# Exploring a minibinder for a Lysobacter DUF3247 protein

Our target was a DUF3247 family protein from Lysobacter.

Target sequence: MSRKIEHVHTDPAAIARIQERIEQLPGGAHVSLLMEDGEEIEGIVVVRPSAQLFFGPDGTEGTNARVRLSQPAMYQPESVANTDVWLDRIVLVRRLDPEPQPLPAPGH

Starting minibinder: SDAVAEEVLRRVDEVYRELRRLARSPTRARSLRRFRRLVRERVEKNRGDAEVVLRLLAYFEITAEIITQ

Every structure and binding outcome here was computed, and none was measured.

## 1. R55K/L56F

We began on the binder's third helix, where R55 only grazed target M74, Y75 and P77, and L56 rested against M74. With R55K/L56F, predicted affinity was lower. The candidate could not be placed reliably on the target, so its contacts offered no explanation. The starting design remained the baseline, our best so far.

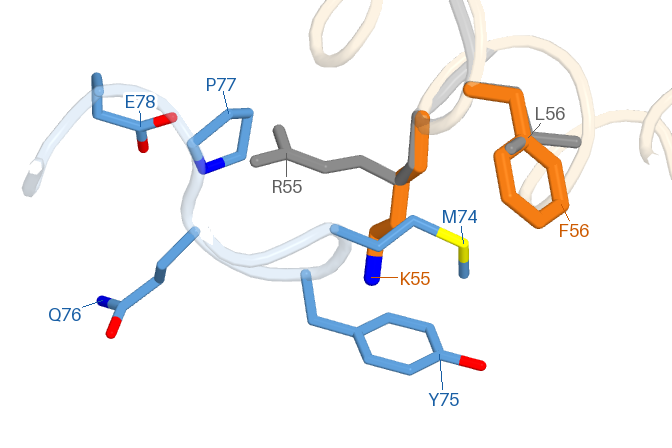
R55K/L56F is overlaid on the baseline pose near target M74, Y75 and P77, with old side chains gray, new ones orange and target residues blue. Throughout, dashed lines are the polar contacts of just the one model drawn; the discussion ignores those that don't recur across predictions.

## 2. P26E/R34Y

Next came P26E/R34Y, on helix 2. Binder P26 had no regular partner. R34 lay against target D97 and E99, hydrogen bonding to the D97 backbone and forming a salt bridge with E99, but it also sat near the target's positively charged R95.

The modelled interface improved greatly, and this became the baseline. E26 made no lasting contact, while Y34 settled against target H30, L96, D97 and P98. Among other shifts, binder T27 reached target A29, and binder R37 let go of target P98 and P100. An uncharged ring may have suited this patch by offering a broad surface without repelling R95, although P26E could also have contributed by altering the helix.

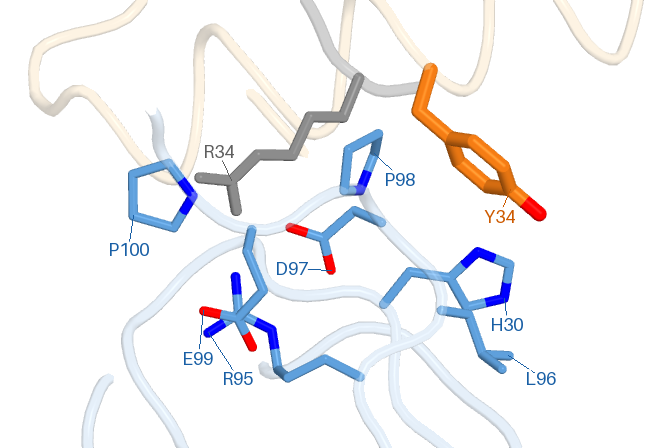
R34Y is shown with target H30 and the stretch from R95 to P100.

## 3. L38K/V52I

L38K/V52I changed one residue on helix 2 and one on helix 3, neither in consistent contact with the target. This candidate was predicted to bind more tightly, and both replacements joined the baseline. K38 still had no stable partner, but I52 now met target Y75. Binder I62 also gained target P72, while binder I66 lost target V80. Isoleucine's extra carbon plausibly supplied the reach to Y75, though V52I was never tested alone.

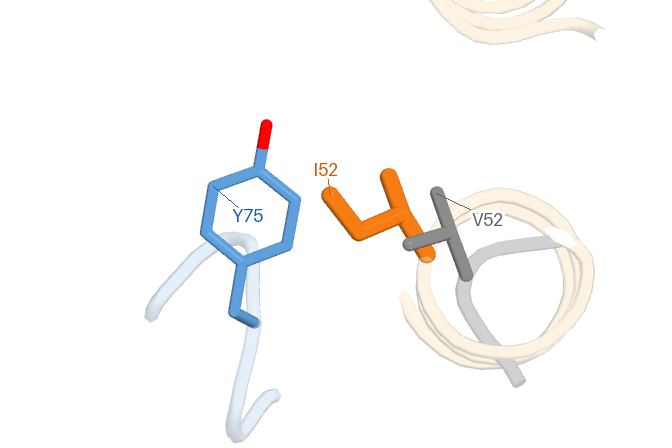
V52I is shown beside target Y75.

## 4. Y34K/R42Y

In the new baseline, Y34 touched target H30, L96 and D97, and R42, further along helix 2, touched target M74. Y34K/R42Y was far inferior by the score, and no dependable binding arrangement emerged. Lysine may have brought back repulsion from target R95 while giving up the ring's packing, but the tyrosine at 42 could have shared the blame.

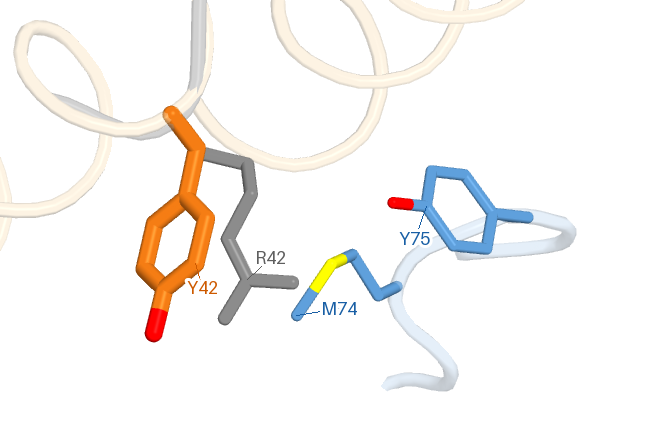
R42Y is overlaid on the baseline pose beside target M74 and Y75.

## 5. Y34W/T63Y

What about larger side chains? Y34W/T63Y expanded the ring beside target H30, L96 and D97, and replaced a helix 3 threonine that rested on target P72. Predicted affinity was much lower, and the binder's placement was uncertain. Either bulky ring might have crowded the interface.

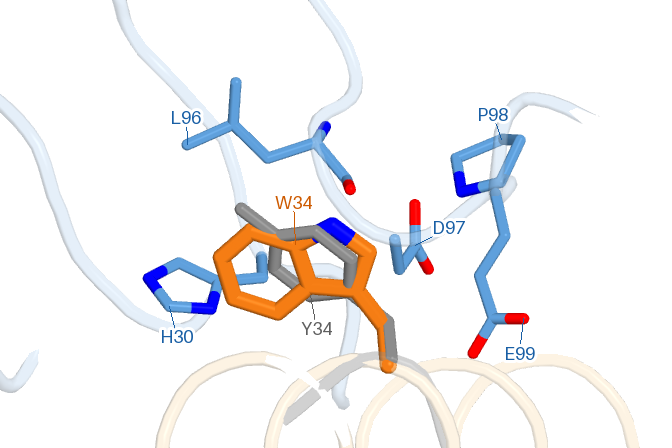
Y34W is overlaid on the baseline pose near target H30, L96 and D97.

## 6. I52V/L56V

I52V/L56V shortened two helix 3 side chains: I52, which touched target Y75, and L56, which touched both M74 and Y75. The modelled interface deteriorated sharply. V52 lost its hold on the target, and V56 only brushed M74. Valine was probably too short to cover this hydrophobic part of the loop.

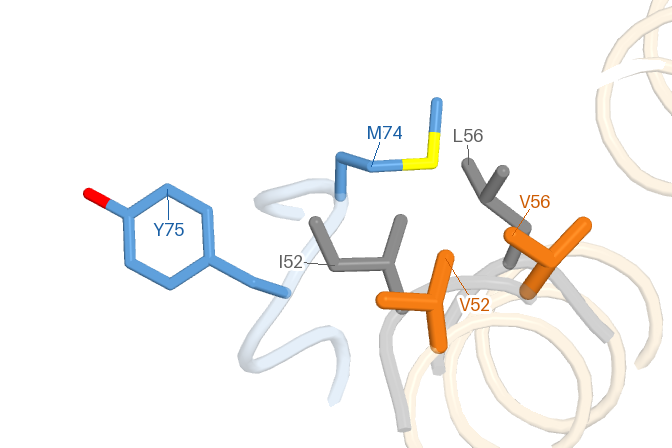
I52V/L56V is shown with target M74 and Y75.

## 7. R28L/R30W

R28L/R30W removed two arginines from helix 2. R28 had lain across target G27 and G28 and hydrogen bonded to the backbone of target V46, while R30 had sat near target R95. The pair was predicted to be very harmful, with no reliable pose. Any relief from charge repulsion was apparently outweighed, perhaps by putting tryptophan in polar surroundings.

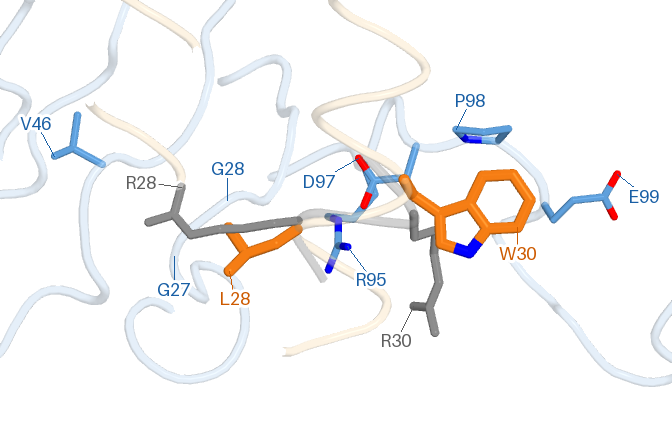
R28L/R30W is shown with target G27, G28, V46 and R95.

## 8. R28P/R30M

R28P/R30M replaced the same arginines, one facing target G27, G28 and V46, the other near target R95. This candidate was predicted to bind far more weakly, and its position stayed unresolved. Proline lacks the backbone hydrogen used in helical hydrogen bonds, so it may have distorted helix 2. Position 30 had also turned hydrophobic again.

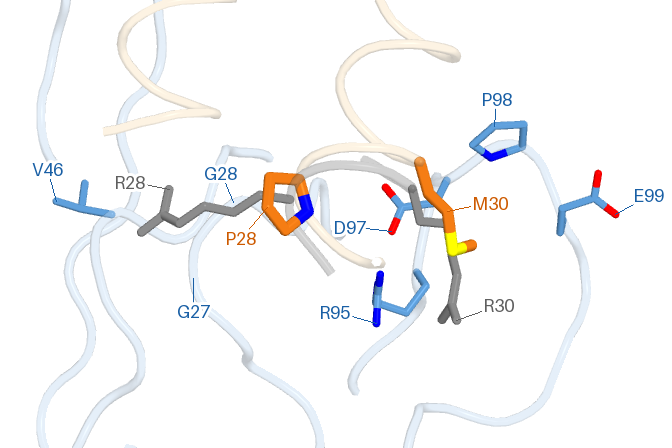
R28P/R30M is shown with target G27, G28, V46 and R95.

## 9. R55D/I66F

Back on helix 3, R55D/I66F reversed a charge beside target Y75 and enlarged the residue nestled against target I44, S70 and P72. The candidate was much inferior by the score, and it docked differently. D55 now met target G27, V47 and R48, making a salt bridge and a backbone hydrogen bond with R48, while F66 lay on target P72 and M74. Those attractive contacts presumably could not repay the loss of the earlier fit.

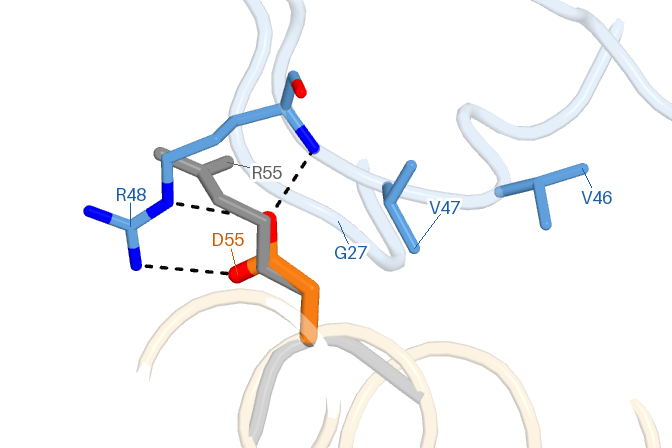
R55D is shown near target G27, V47 and R48, with the baseline binder overlaid on the candidate's pose.

## 10. R42W/I67T

R42W/I67T altered the helix 2 arginine beside target M74 and the helix 3 isoleucine against target I44. Predicted affinity was far lower, and no convincing complex formed. Smaller, more polar threonine might have covered I44 poorly, or tryptophan might have been too large beside M74.

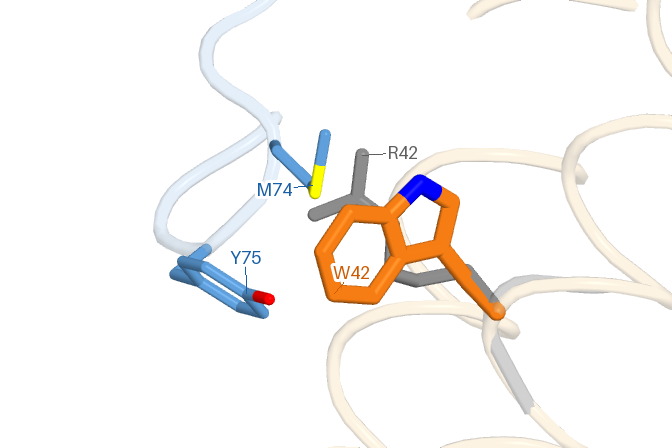
R42W is overlaid on the baseline pose near target M74 and Y75.

## 11. S31D/Y59N

Binder S31, on helix 2, hydrogen bonded to the backbone of target G28, and Y59, on helix 3, spread across target P72, A73, M74 and P77. S31D/Y59N was predicted to be severely harmful and left the pose in doubt. Both replacements were plausible causes: charged aspartate cannot donate a side-chain hydrogen bond as serine can, and asparagine offers much less surface than tyrosine.

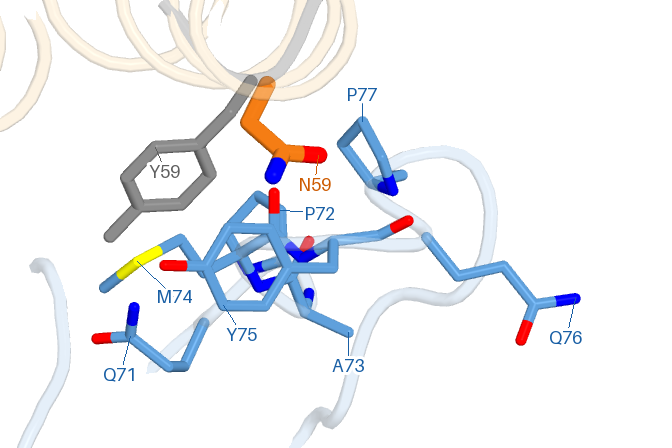
Y59N is overlaid on the baseline pose along target Q71 to P77.

## 12. Y34R/T63M

Y34R/T63M restored the original arginine in place of the ring touching target H30, L96 and D97, and lengthened the residue on target P72. Binding was predicted to be much weaker, with no trustworthy placement. That fitted a preference for tyrosine at 34, but it equally fitted limited room at 63.

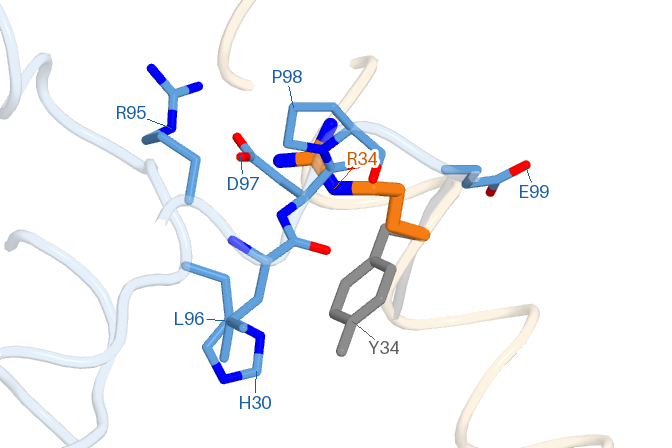
Y34R is overlaid on the baseline pose near target H30, R95, L96 and D97.

## 13. T27R/Y59F

T27R/Y59F changed the helix 2 threonine against target P26 and A29, and took the hydroxyl off the ring covering target P72, A73, M74 and P77. By the score, it was greatly inferior. Without a settled pose, we could not tell whether the long, charged arginine or the missing hydroxyl mattered more.

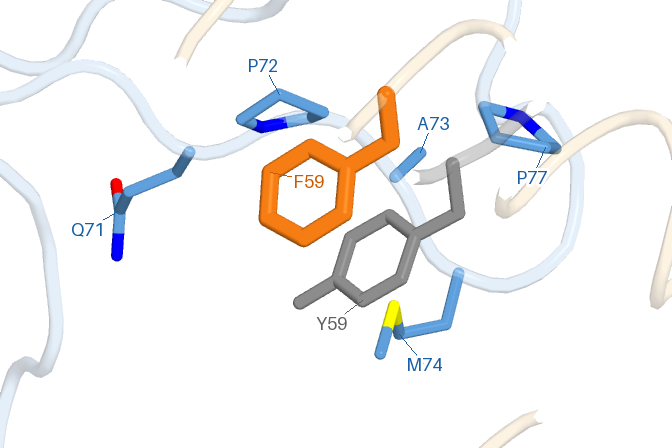
Y59F is shown with target P72, A73, M74 and P77.

## 14. I52V/I62V

I52V/I62V trimmed two helix 3 isoleucines, the first touching target Y75 and the second target P72, P77 and E78. The modelled interface deteriorated. V52 no longer held Y75, and V62 kept both prolines but lost E78. The setback was smaller than with I52V/L56V, which suggested that valine was better tolerated at 62 than at 56.

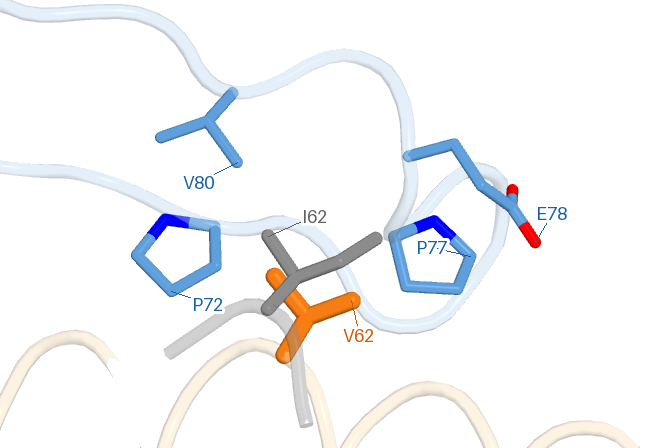
I62V is shown with target P72, P77, E78 and V80.

## 15. R28K/F35Y

R28K/F35Y kept a positive charge where R28 contacted target G27, G28 and V46, and added a hydroxyl to F35, a helix 2 residue that skimmed target H30. Predicted affinity was lower. Y35 hydrogen bonded to H30 and leaned on both it and target I44, but K28 retained only G27. Binder Y34 also lost target L96, and binder T63 lost target P72. The scattered losses may have outweighed the local gain.

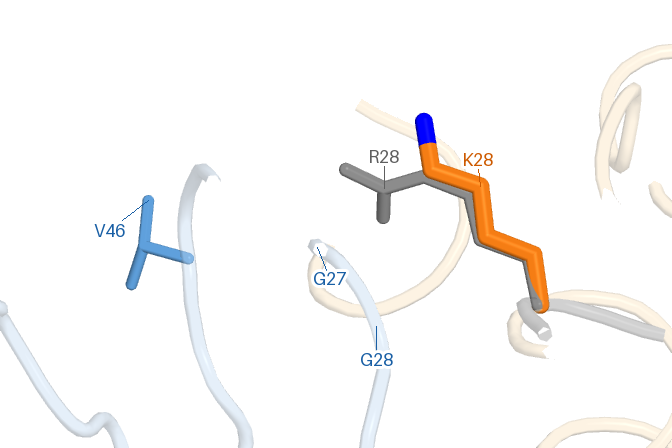
R28K is shown with target G27, G28 and V46.

## 16. T27G/R28Q

T27G/R28Q replaced two neighbors: T27, against target P26 and A29, and R28, against target G27, G28 and V46. The modelled interface deteriorated badly. Both new residues made only glancing contact, and although binder R30 and S31 gained polar interactions with target D97, binder Y34, R55 and I62 each lost some packing. Glycine may have been costly because it removes the side chain and tends to loosen helices.

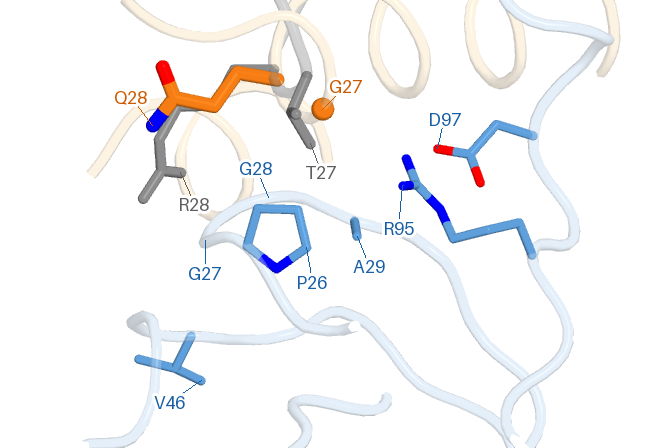
T27G/R28Q is shown with target P26 to A29, V46, R95 and D97.

## 17. I52R/Y59N

I52R/Y59N put strongly polar side chains where I52 met target Y75 and Y59 covered target P72, A73, M74 and P77. It was predicted to bind much more weakly. R52 found no steady partner, and N59 touched only target A73 and V80. Binder F35 and K38 picked up P72 and M74, respectively, but that seemingly could not replace the broad packing from helix 3.

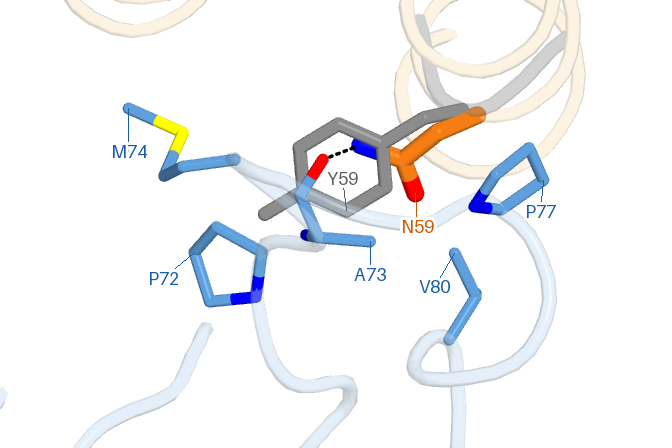
Y59N is shown near target P72, A73, M74, P77 and V80, with the baseline binder overlaid on the candidate's pose.

## 18. R28Q/L56F

R28Q/L56F combined two replacements we had already met. R28 had contacted target G27, G28 and the V46 backbone, and L56 had rested on target M74 and Y75. Predicted affinity was higher, and this candidate became the baseline.

F56 kept both partners, while Q28 merely brushed the two glycines. Binder R30 gained a salt bridge to target D97 and contact with E99, and binder S31 added a hydrogen bond to the target's H30 backbone. In exchange, binder Y34 lost target L96 and D97, and binder R55 stopped packing against Y75.

Phenylalanine may have covered M74 and Y75 more fully, and glutamine may have let helix 2 resettle, since the R30 salt bridge appeared in both R28Q candidates. Each replacement had earlier belonged to an inferior pair, so its company evidently mattered.

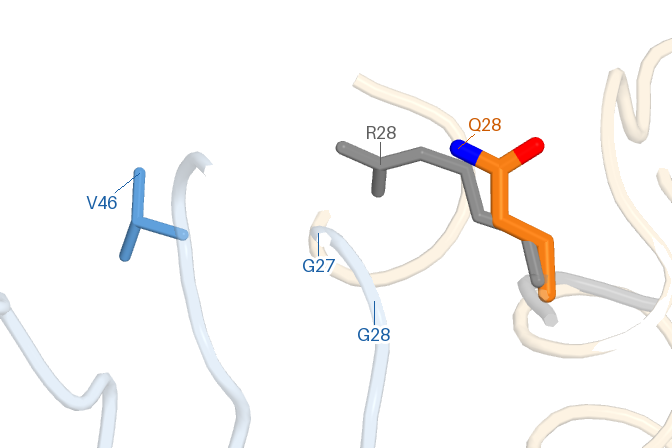
R28Q is shown with target G27, G28 and V46.

## What the predictions favored

The best design overall was candidate 18, carrying P26E/R28Q/R34Y/L38K/V52I/L56F. It was far superior to the start by the score, and its interface was predicted with confidence.

Final sequence: SDAVAEEVLRRVDEVYRELRRLARSETQARSLRYFRRKVRERVEKNRGDAEIVLRFLAYFEITAEIITQ

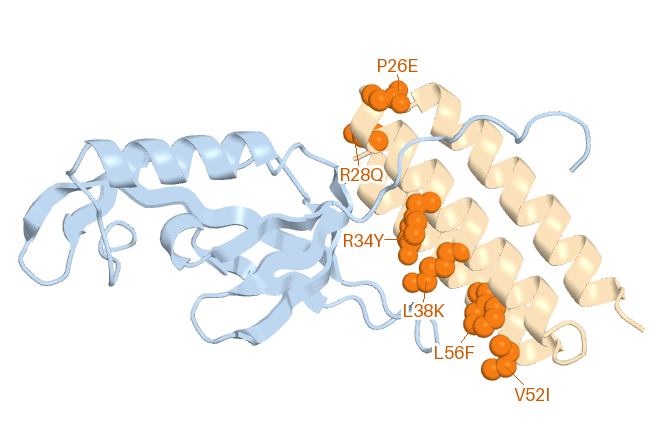
The final complex is shown with the target pale blue, the binder pale orange and side chains that differ from the start as orange spheres.

So what did this target want? On helix 3, the predictions favored hydrophobic and aromatic cover for the target's P72 to P77 loop: isoleucine at 52 for Y75, phenylalanine at 56 for M74 and Y75, tyrosine at 59 across P72 to M74, isoleucine at 62 for P77 and compact threonine at 63 for P72. Binder I66 and I67 extended that cover onto target I44.

On helix 2, they favored a more mixed surface: threonine at 27 against target P26 and A29, arginine at 30 for target D97, serine at 31 for backbone hydrogen bonds, and aromatic Y34 and F35 around target H30. Position 28 could do without its arginine.

With the caution that replacements always came in pairs, the predictions argued against shortening the hydrophobic contacts or making them polar, adding bulk at 63 or 66, putting a hydrophobic residue at 30 or a positive charge at 34, and introducing glycine at 27 or proline at 28.